# Editing a minibinder against a DUF2127 domain-containing protein

The target was a DUF2127 domain-containing protein from a Dehalococcoidia bacterium.

Target sequence: MSREALRILKAVFWAVFALDGLFSALFTYRWIRALLKLPGPEAYHLVVALFLIPPERVLRIGGTVQFLVGLINLARALGLARFPRPSARRPS

Starting binder: PSPAVATIIGFFLFNLGRPLRGVIKIFAGDGTEEHKEFVKEFIDEIRSDLHDVAAYAKYEAPSDQAVEDVEVFEKLLDKLMDALKKEVDAL

Computed backbone of the complex, before any changes:
Amino acid sequence: MSREALRILKAVFWAVFALDGLFSALFTYRWIRALLKLPGPEAYHLVVALFLIPPERVLRIGGTVQFLVGLINLARALGLARFPRPSARRPS
Amino acid sequence: PSPAVATIIGFFLFNLGRPLRGVIKIFAGDGTEEHKEFVKEFIDEIRSDLHDVAAYAKYEAPSDQAVEDVEVFEKLLDKLMDALKKEVDAL
Repeated sequence: MSREALRILKAVFWAVFALDGLFSALFTYRWIRALLKLPGPEAYHLVVALFLIPPERVLRIGGTVQFLVGLINLARALGLARFPRPSARRPS
Repeated sequence: PSPAVATIIGFFLFNLGRPLRGVIKIFAGDGTEEHKEFVKEFIDEIRSDLHDVAAYAKYEAPSDQAVEDVEVFEKLLDKLMDALKKEVDAL
């Protein structure tokens, strides 16, 4: 098993995840409709179509969250950033 | 969580699961145990990355409700990842 292969696959995975998030935030319903054009099982199309129901603002927030999480983890996979897991949230 | 937060969690997890199933098919589709173990390790790496982000989000959370929402995400994430590993084992 290659640690370098895992690192490369993680970087590719997170890059794709981040791009999906970016397009969701920028294009919202246009992006969802584009995804419905891809071939796939009926269950896939049904679930993707459900994302046409929420308000556009909710889709923009979700896409932005996905984009930022993807970027953070891409940077971590590439060794550009390190975010050690903090201790549990402290009461104030 | 609120309906909006639940939608965002569902959106995130669906968009996570779809490419992970792609990885499963591409790398473990031939059914060899070595490839299946590699893909399960990859799934665990993705899971760990997301728990790291979740820990940071809970640390910076503005409210106890936000902490609870992130913990719901983590629970559902683990359920998703366990289900994907079962899909790998079934190949």

All structures and outcomes described here were predicted, and none was measured.

## Trial 1: Tyr59His

Tyr59, in the binder's second helix, rested against target Pro86. With histidine there, the design scored about level with its parent sequence, the starting binder, which was retained. His59 only grazed target Arg89, suggesting that the proline contact mattered little.

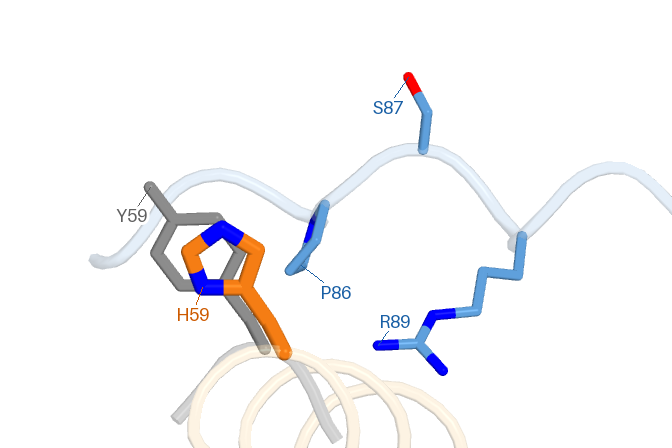
Tyr59His is shown with the old side chain in gray, the new one in orange, and target Pro86, Ser87 and Arg89 in blue. Here and below, any dashes link polar atoms that lie close in one sampled model; only those that persist from model to model count as bonds in the text.

## Trial 2: Ile8Leu

In the binder's first helix, Ile8 touched target Ile61 and Gly62. The calculation had no clear preference, and isoleucine stayed. Leu8 met target Val58 and Ile61, while binder Thr7 lost Val58, apparently an even exchange of hydrophobic contacts.

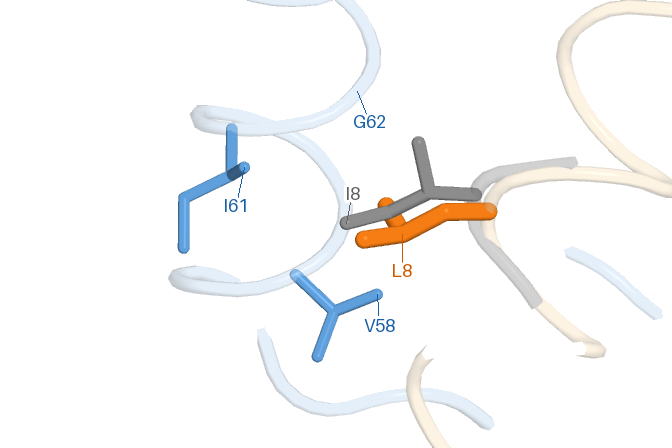
Ile8Leu is shown beside target Val58, Ile61 and Gly62.

## Trial 3: Phe14Ala

The first-helix ring of binder Phe14 lay across target Tyr44, Val47, Val48 and Phe51. Removing it left the prediction essentially unchanged, and the edit was not kept. Ala14 reached only Phe51, so the ring seemed dispensable, which its broad contacts did not explain.

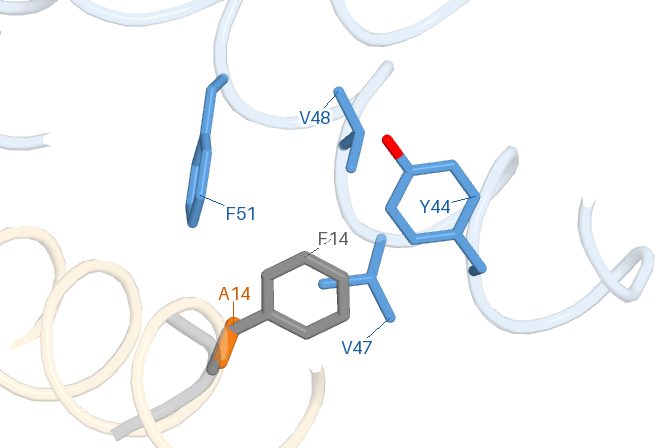
Phe14Ala is shown with target Tyr44, Val47, Val48 and Phe51.

## Trial 4: Ile46Phe

Binder Ile46, in the second helix, sat against target Phe13 and Trp14. Phenylalanine scored below the parent sequence and was discarded. Phe46 kept those partners and added target Lys10, but binder Asp49 lost its hydrogen bond and packing with Trp14. The larger ring probably crowded this neighboring interaction.

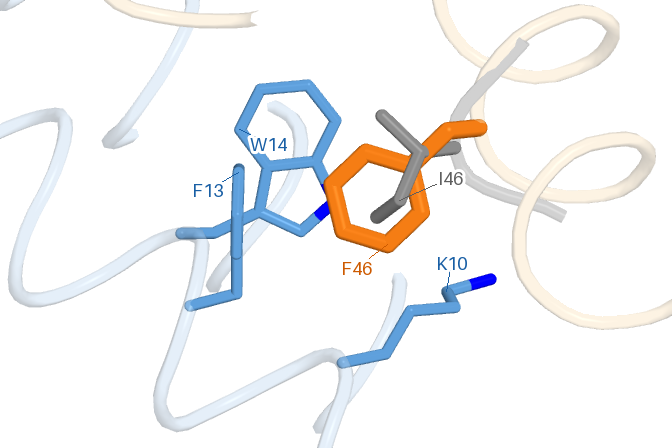
Ile46Phe is shown among target Lys10, Phe13 and Trp14.

## Trial 5: Leu20Asp + Leu50Ala

Binder Leu20 contacted target Phe13 from the first helix, and Leu50 contacted target Trp14 from the second. Replacing both brought a large predicted loss, and the pair was dropped. The binder could no longer be placed reliably. A charge beside Phe13, reduced cover over Trp14, or both may have been responsible.

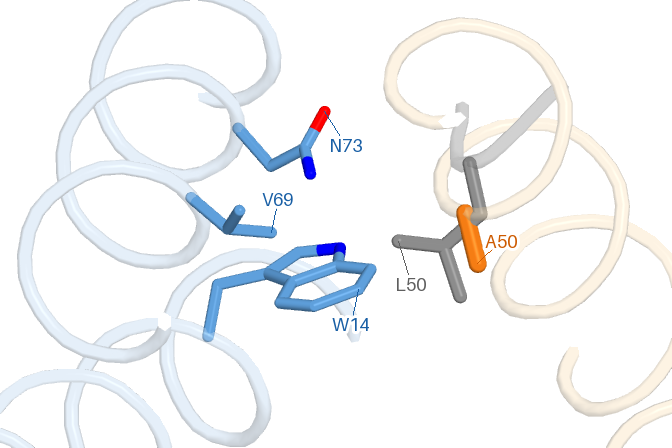
Leu50Ala is shown with target Trp14, Val69 and Asn73.

## Trial 6: Asp52Leu + Ala55Leu

In the second helix, binder Asp52 formed salt bridges with target Arg76 and Arg85, and binder Ala55 touched Arg85. The two leucines were favored by the calculation, and this design became the parent sequence. Leu52 lay against target Phe83 and Arg85, and Leu55 against target Pro86, which binder Tyr59 no longer touched. Nonpolar contact with this target loop plausibly outweighed the lost salt bridges, although neither edit was tested alone.

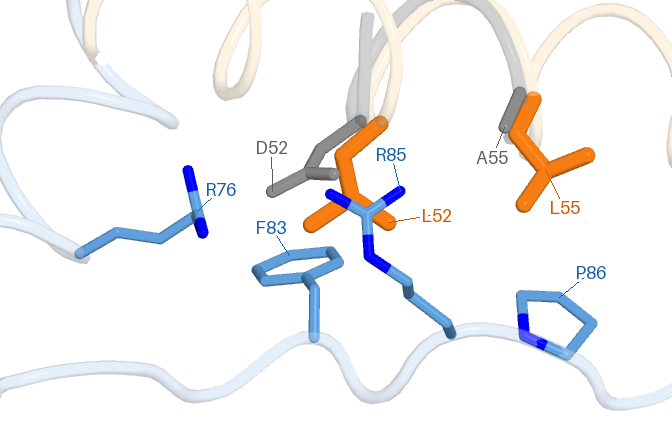
Asp52Leu + Ala55Leu is shown with target Arg76, Phe83, Arg85 and Pro86.

## Trial 7: Asp49Glu

Binder Asp49, in the second helix, made salt bridges with target Lys10 and Arg76 and a hydrogen bond to target Trp14. Glutamate scored far below the parent sequence and was rejected. No dependable bound arrangement emerged. Since the charge was conserved, the extra methylene may have been hard to accommodate in this particular parent.

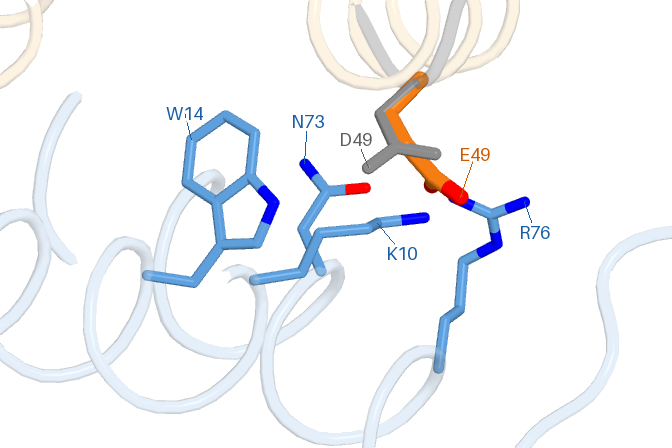
Asp49Glu is laid onto the earlier design's pose, beside target Lys10, Trp14, Asn73 and Arg76.

## Trial 8: Asp49Leu

Leucine gave binder position 49 a similarly branched but nonpolar side chain where aspartate had met target Lys10, Trp14 and Arg76. The edit was expected to hurt greatly and was set aside. The binder's position became uncertain, plausibly because leucine could supply neither the salt bridges nor the hydrogen bond.

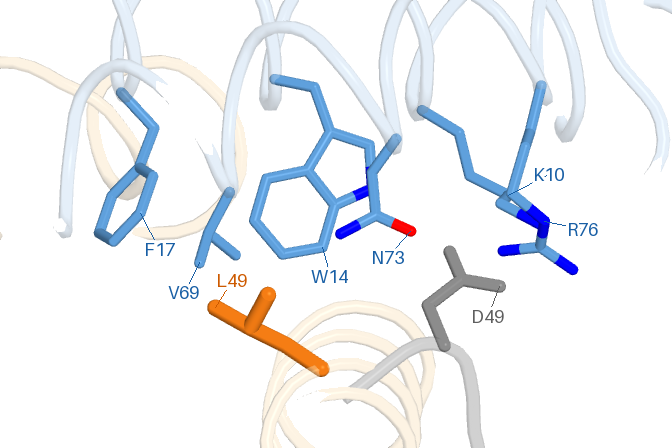
Asp49Leu is overlaid on the earlier design's pose, with target residues including Lys10, Trp14 and Arg76.

## Trial 9: Phe42Tyr

Binder Phe42, in the second helix, nestled among target Leu6, Leu9, Lys10 and Phe13. Adding a hydroxyl was strongly disfavored, so phenylalanine remained. The modelled complex was too uncertain to assign contacts. This largely nonpolar site may have offered the hydroxyl neither room nor a hydrogen-bond partner.

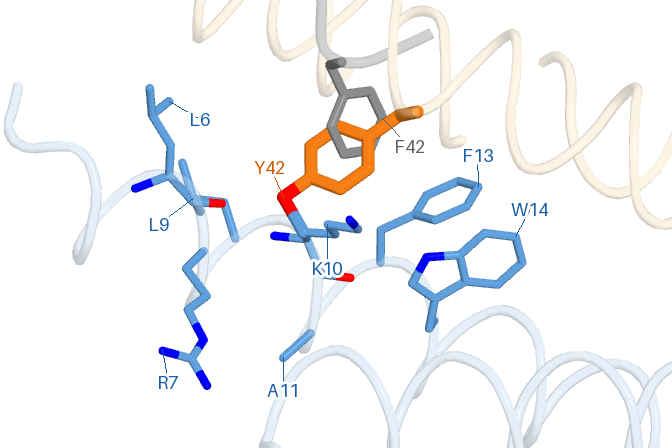
Phe42Tyr is shown with target residues including Leu6, Leu9, Lys10 and Phe13.

## Trial 10: Asp49Trp

A bulky indole replaced the carboxylate through which binder Asp49 engaged target Lys10, Trp14 and Arg76. The predicted loss was large, and aspartate was kept. No trustworthy placement was found, consistent with lost charge pairing, excess bulk, or both.

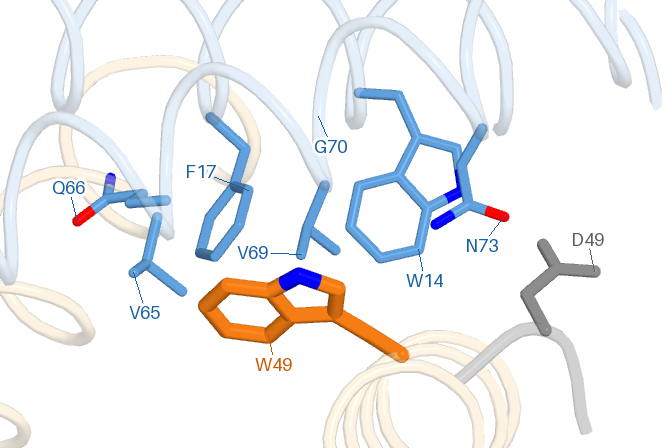
Asp49Trp is laid onto the earlier design's pose, with target residues including Trp14, Phe17, Val69 and Asn73.

## Trial 11: Leu20Trp + Lys58Trp

Binder Leu20 leaned on target Phe13, whereas Lys58, in the binder's second helix, had no stable target partner. The double tryptophan variant scored far below the parent sequence and was abandoned. Its binding geometry was unresolved. Both pairs that altered Leu20 fared badly, hinting that leucine suited Phe13, but the accompanying edits could also have been responsible.

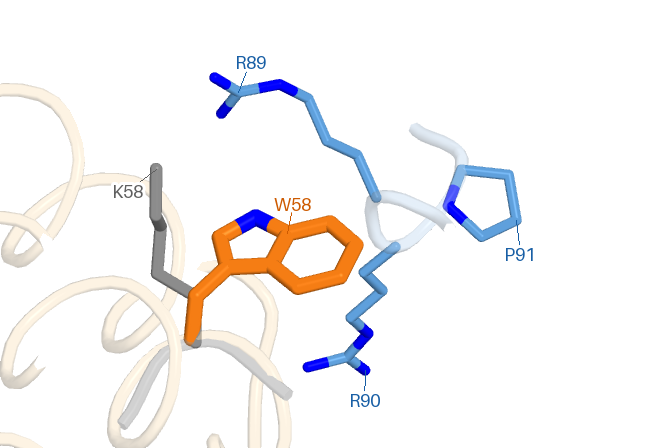
Lys58Trp is superimposed on the earlier design's pose, near target Arg89, Arg90 and Pro91.

## Trial 12: Phe42Leu + Tyr56Val

Binder Phe42 touched target Leu6, Leu9, Lys10 and Phe13. Farther along the second helix, Tyr56 covered target Phe83, Pro84 and Pro86 and hydrogen-bonded to the Pro84 backbone. The calculation heavily disfavored the pair, which was not adopted. Leu42 retained only Lys10, Val56 had no lasting contact, and binder Leu55 lost Pro86. The smaller side chains probably left both patches poorly covered, though their separate costs were unknown.

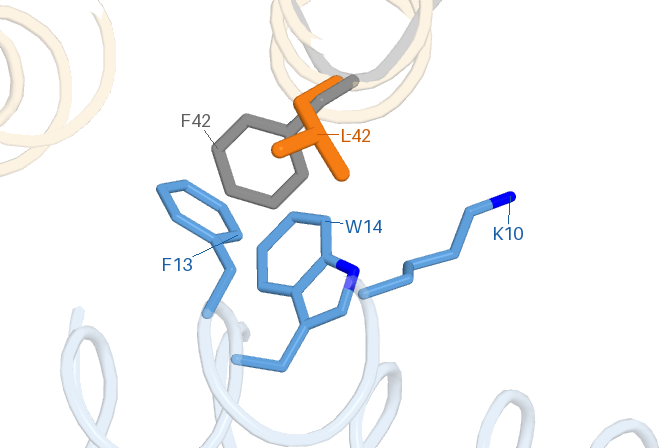
Phe42Leu is shown with the old binder laid onto the new pose, beside target Lys10, Phe13 and Trp14.

## Trial 13: Pro19His

Binder Pro19, within the first helix, touched only target Phe13. Histidine brought a predicted gain and entered the parent sequence. His19 contacted target Phe13, Val16, Phe17 and Asp20, hydrogen-bonding to the last. Binder Val23 also reached Phe13, while binder Leu52 lost target Phe83. The imidazole likely suited a nonpolar patch with an acidic edge, and removing proline may also have steadied the helix.

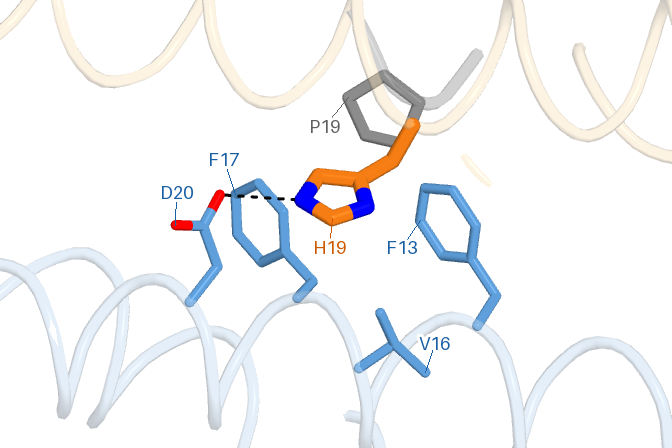
Pro19His is shown with target Phe13, Val16, Phe17 and Asp20.

## Trial 14: Val53Ile + Tyr56Leu

In the second helix, binder Val53 brushed target Val69 and Asn73, while binder Tyr56 held target Phe83, Pro84 and Pro86. The pair scored on a par with the parent sequence and was not carried forward. Ile53 met target Ile72, Leu56 kept only Phe83, and binder Leu55 lost target Arg85. Either the new packing offset the losses, or tyrosine's additional contacts, including its hydrogen bond, contributed little.

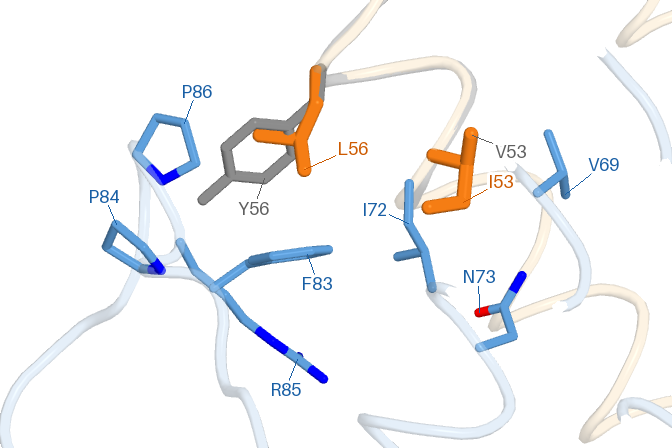
Val53Ile + Tyr56Leu is shown with target residues including Val69, Ile72, Phe83, Pro84 and Pro86.

## Trial 15: Leu55Glu

Binder Leu55 lay against target Arg85 and Pro86. Glutamate was expected neither to help nor to hurt, and leucine stayed. Glu55 touched Pro86 without forming a salt bridge to Arg85, and binder Asp49 gained contact with target Asn73. Position 55 thus appeared not to require a hydrophobic residue.

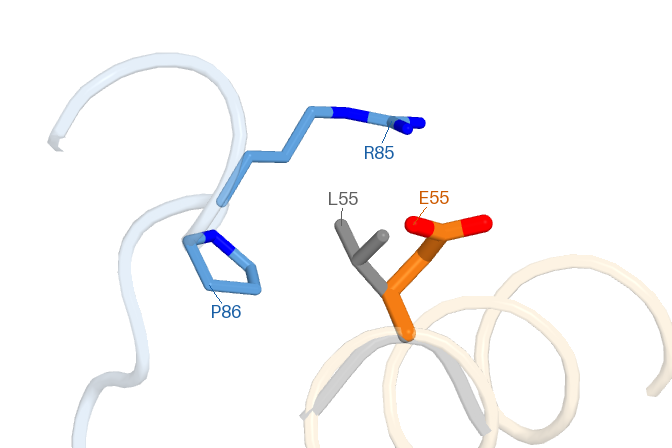
Leu55Glu is shown beside target Arg85 and Pro86.

## Trial 16: Asp49Glu

Glutamate again replaced binder Asp49, which still engaged target Lys10, Trp14 and Arg76 in a parent sequence now carrying His19. The prediction hardly moved, and aspartate was retained. Glu49 preserved the salt bridges and hydrogen bond but packed against Lys10 rather than Trp14, while binder Glu45 lost its packing against Lys10. Only Pro19His distinguished this variant from that of trial 7, so firmer anchoring at position 19 may have let the interface accommodate the longer acid.

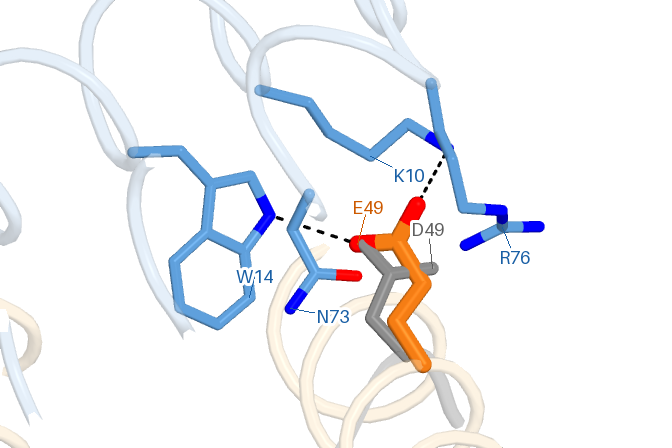
Asp49Glu is shown with target Lys10, Trp14, Asn73 and Arg76.

## Pro19His + Asp52Leu + Ala55Leu

The best design carried these three edits. It scored far above the starting binder, and its interface was predicted with confidence.

Final binder: PSPAVATIIGFFLFNLGRHLRGVIKIFAGDGTEEHKEFVKEFIDEIRSDLHLVALYAKYEAPSDQAVEDVEVFEKLLDKLMDALKKEVDAL

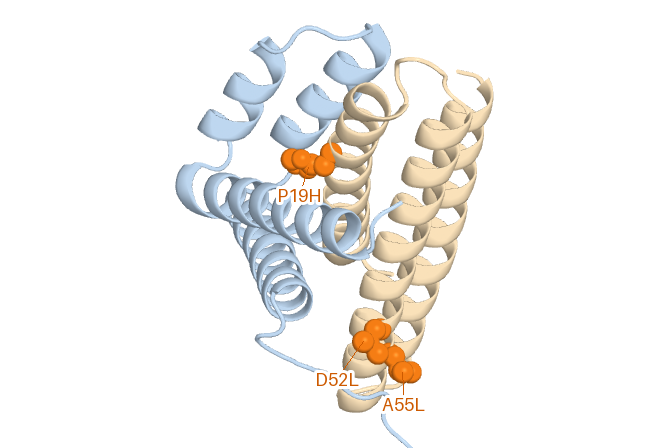
The final complex is shown with the target in pale blue, the binder in pale orange, and the side chains from Pro19His + Asp52Leu + Ala55Leu as orange spheres.

## What the predictions favored

The predictions favored closely fitted nonpolar side chains along the target helix bearing Leu6, Leu9, Phe13 and Trp14: binder Phe42 and Ile46 and, less certainly, Leu20 and Leu50. Binder position 49 called for a carboxylate facing target Lys10, Trp14 and Arg76, with aspartate the safer choice because tolerance of glutamate depended on the parent. At position 19, histidine reaching target Asp20 was preferred to proline.

Near the target loop from Phe83 to Pro86, leucines at binder positions 52 and 55 were favored together, although Leu52 had no steady contact in the final model. Binder positions 8, 14, 55 and 59 each tolerated a substitution, as did 53 and 56 in Val53Ile + Tyr56Leu. The calculations argued against tyrosine at 42, phenylalanine at 46, hydrophobic residues at 49, and shrinking 42 and 56 together.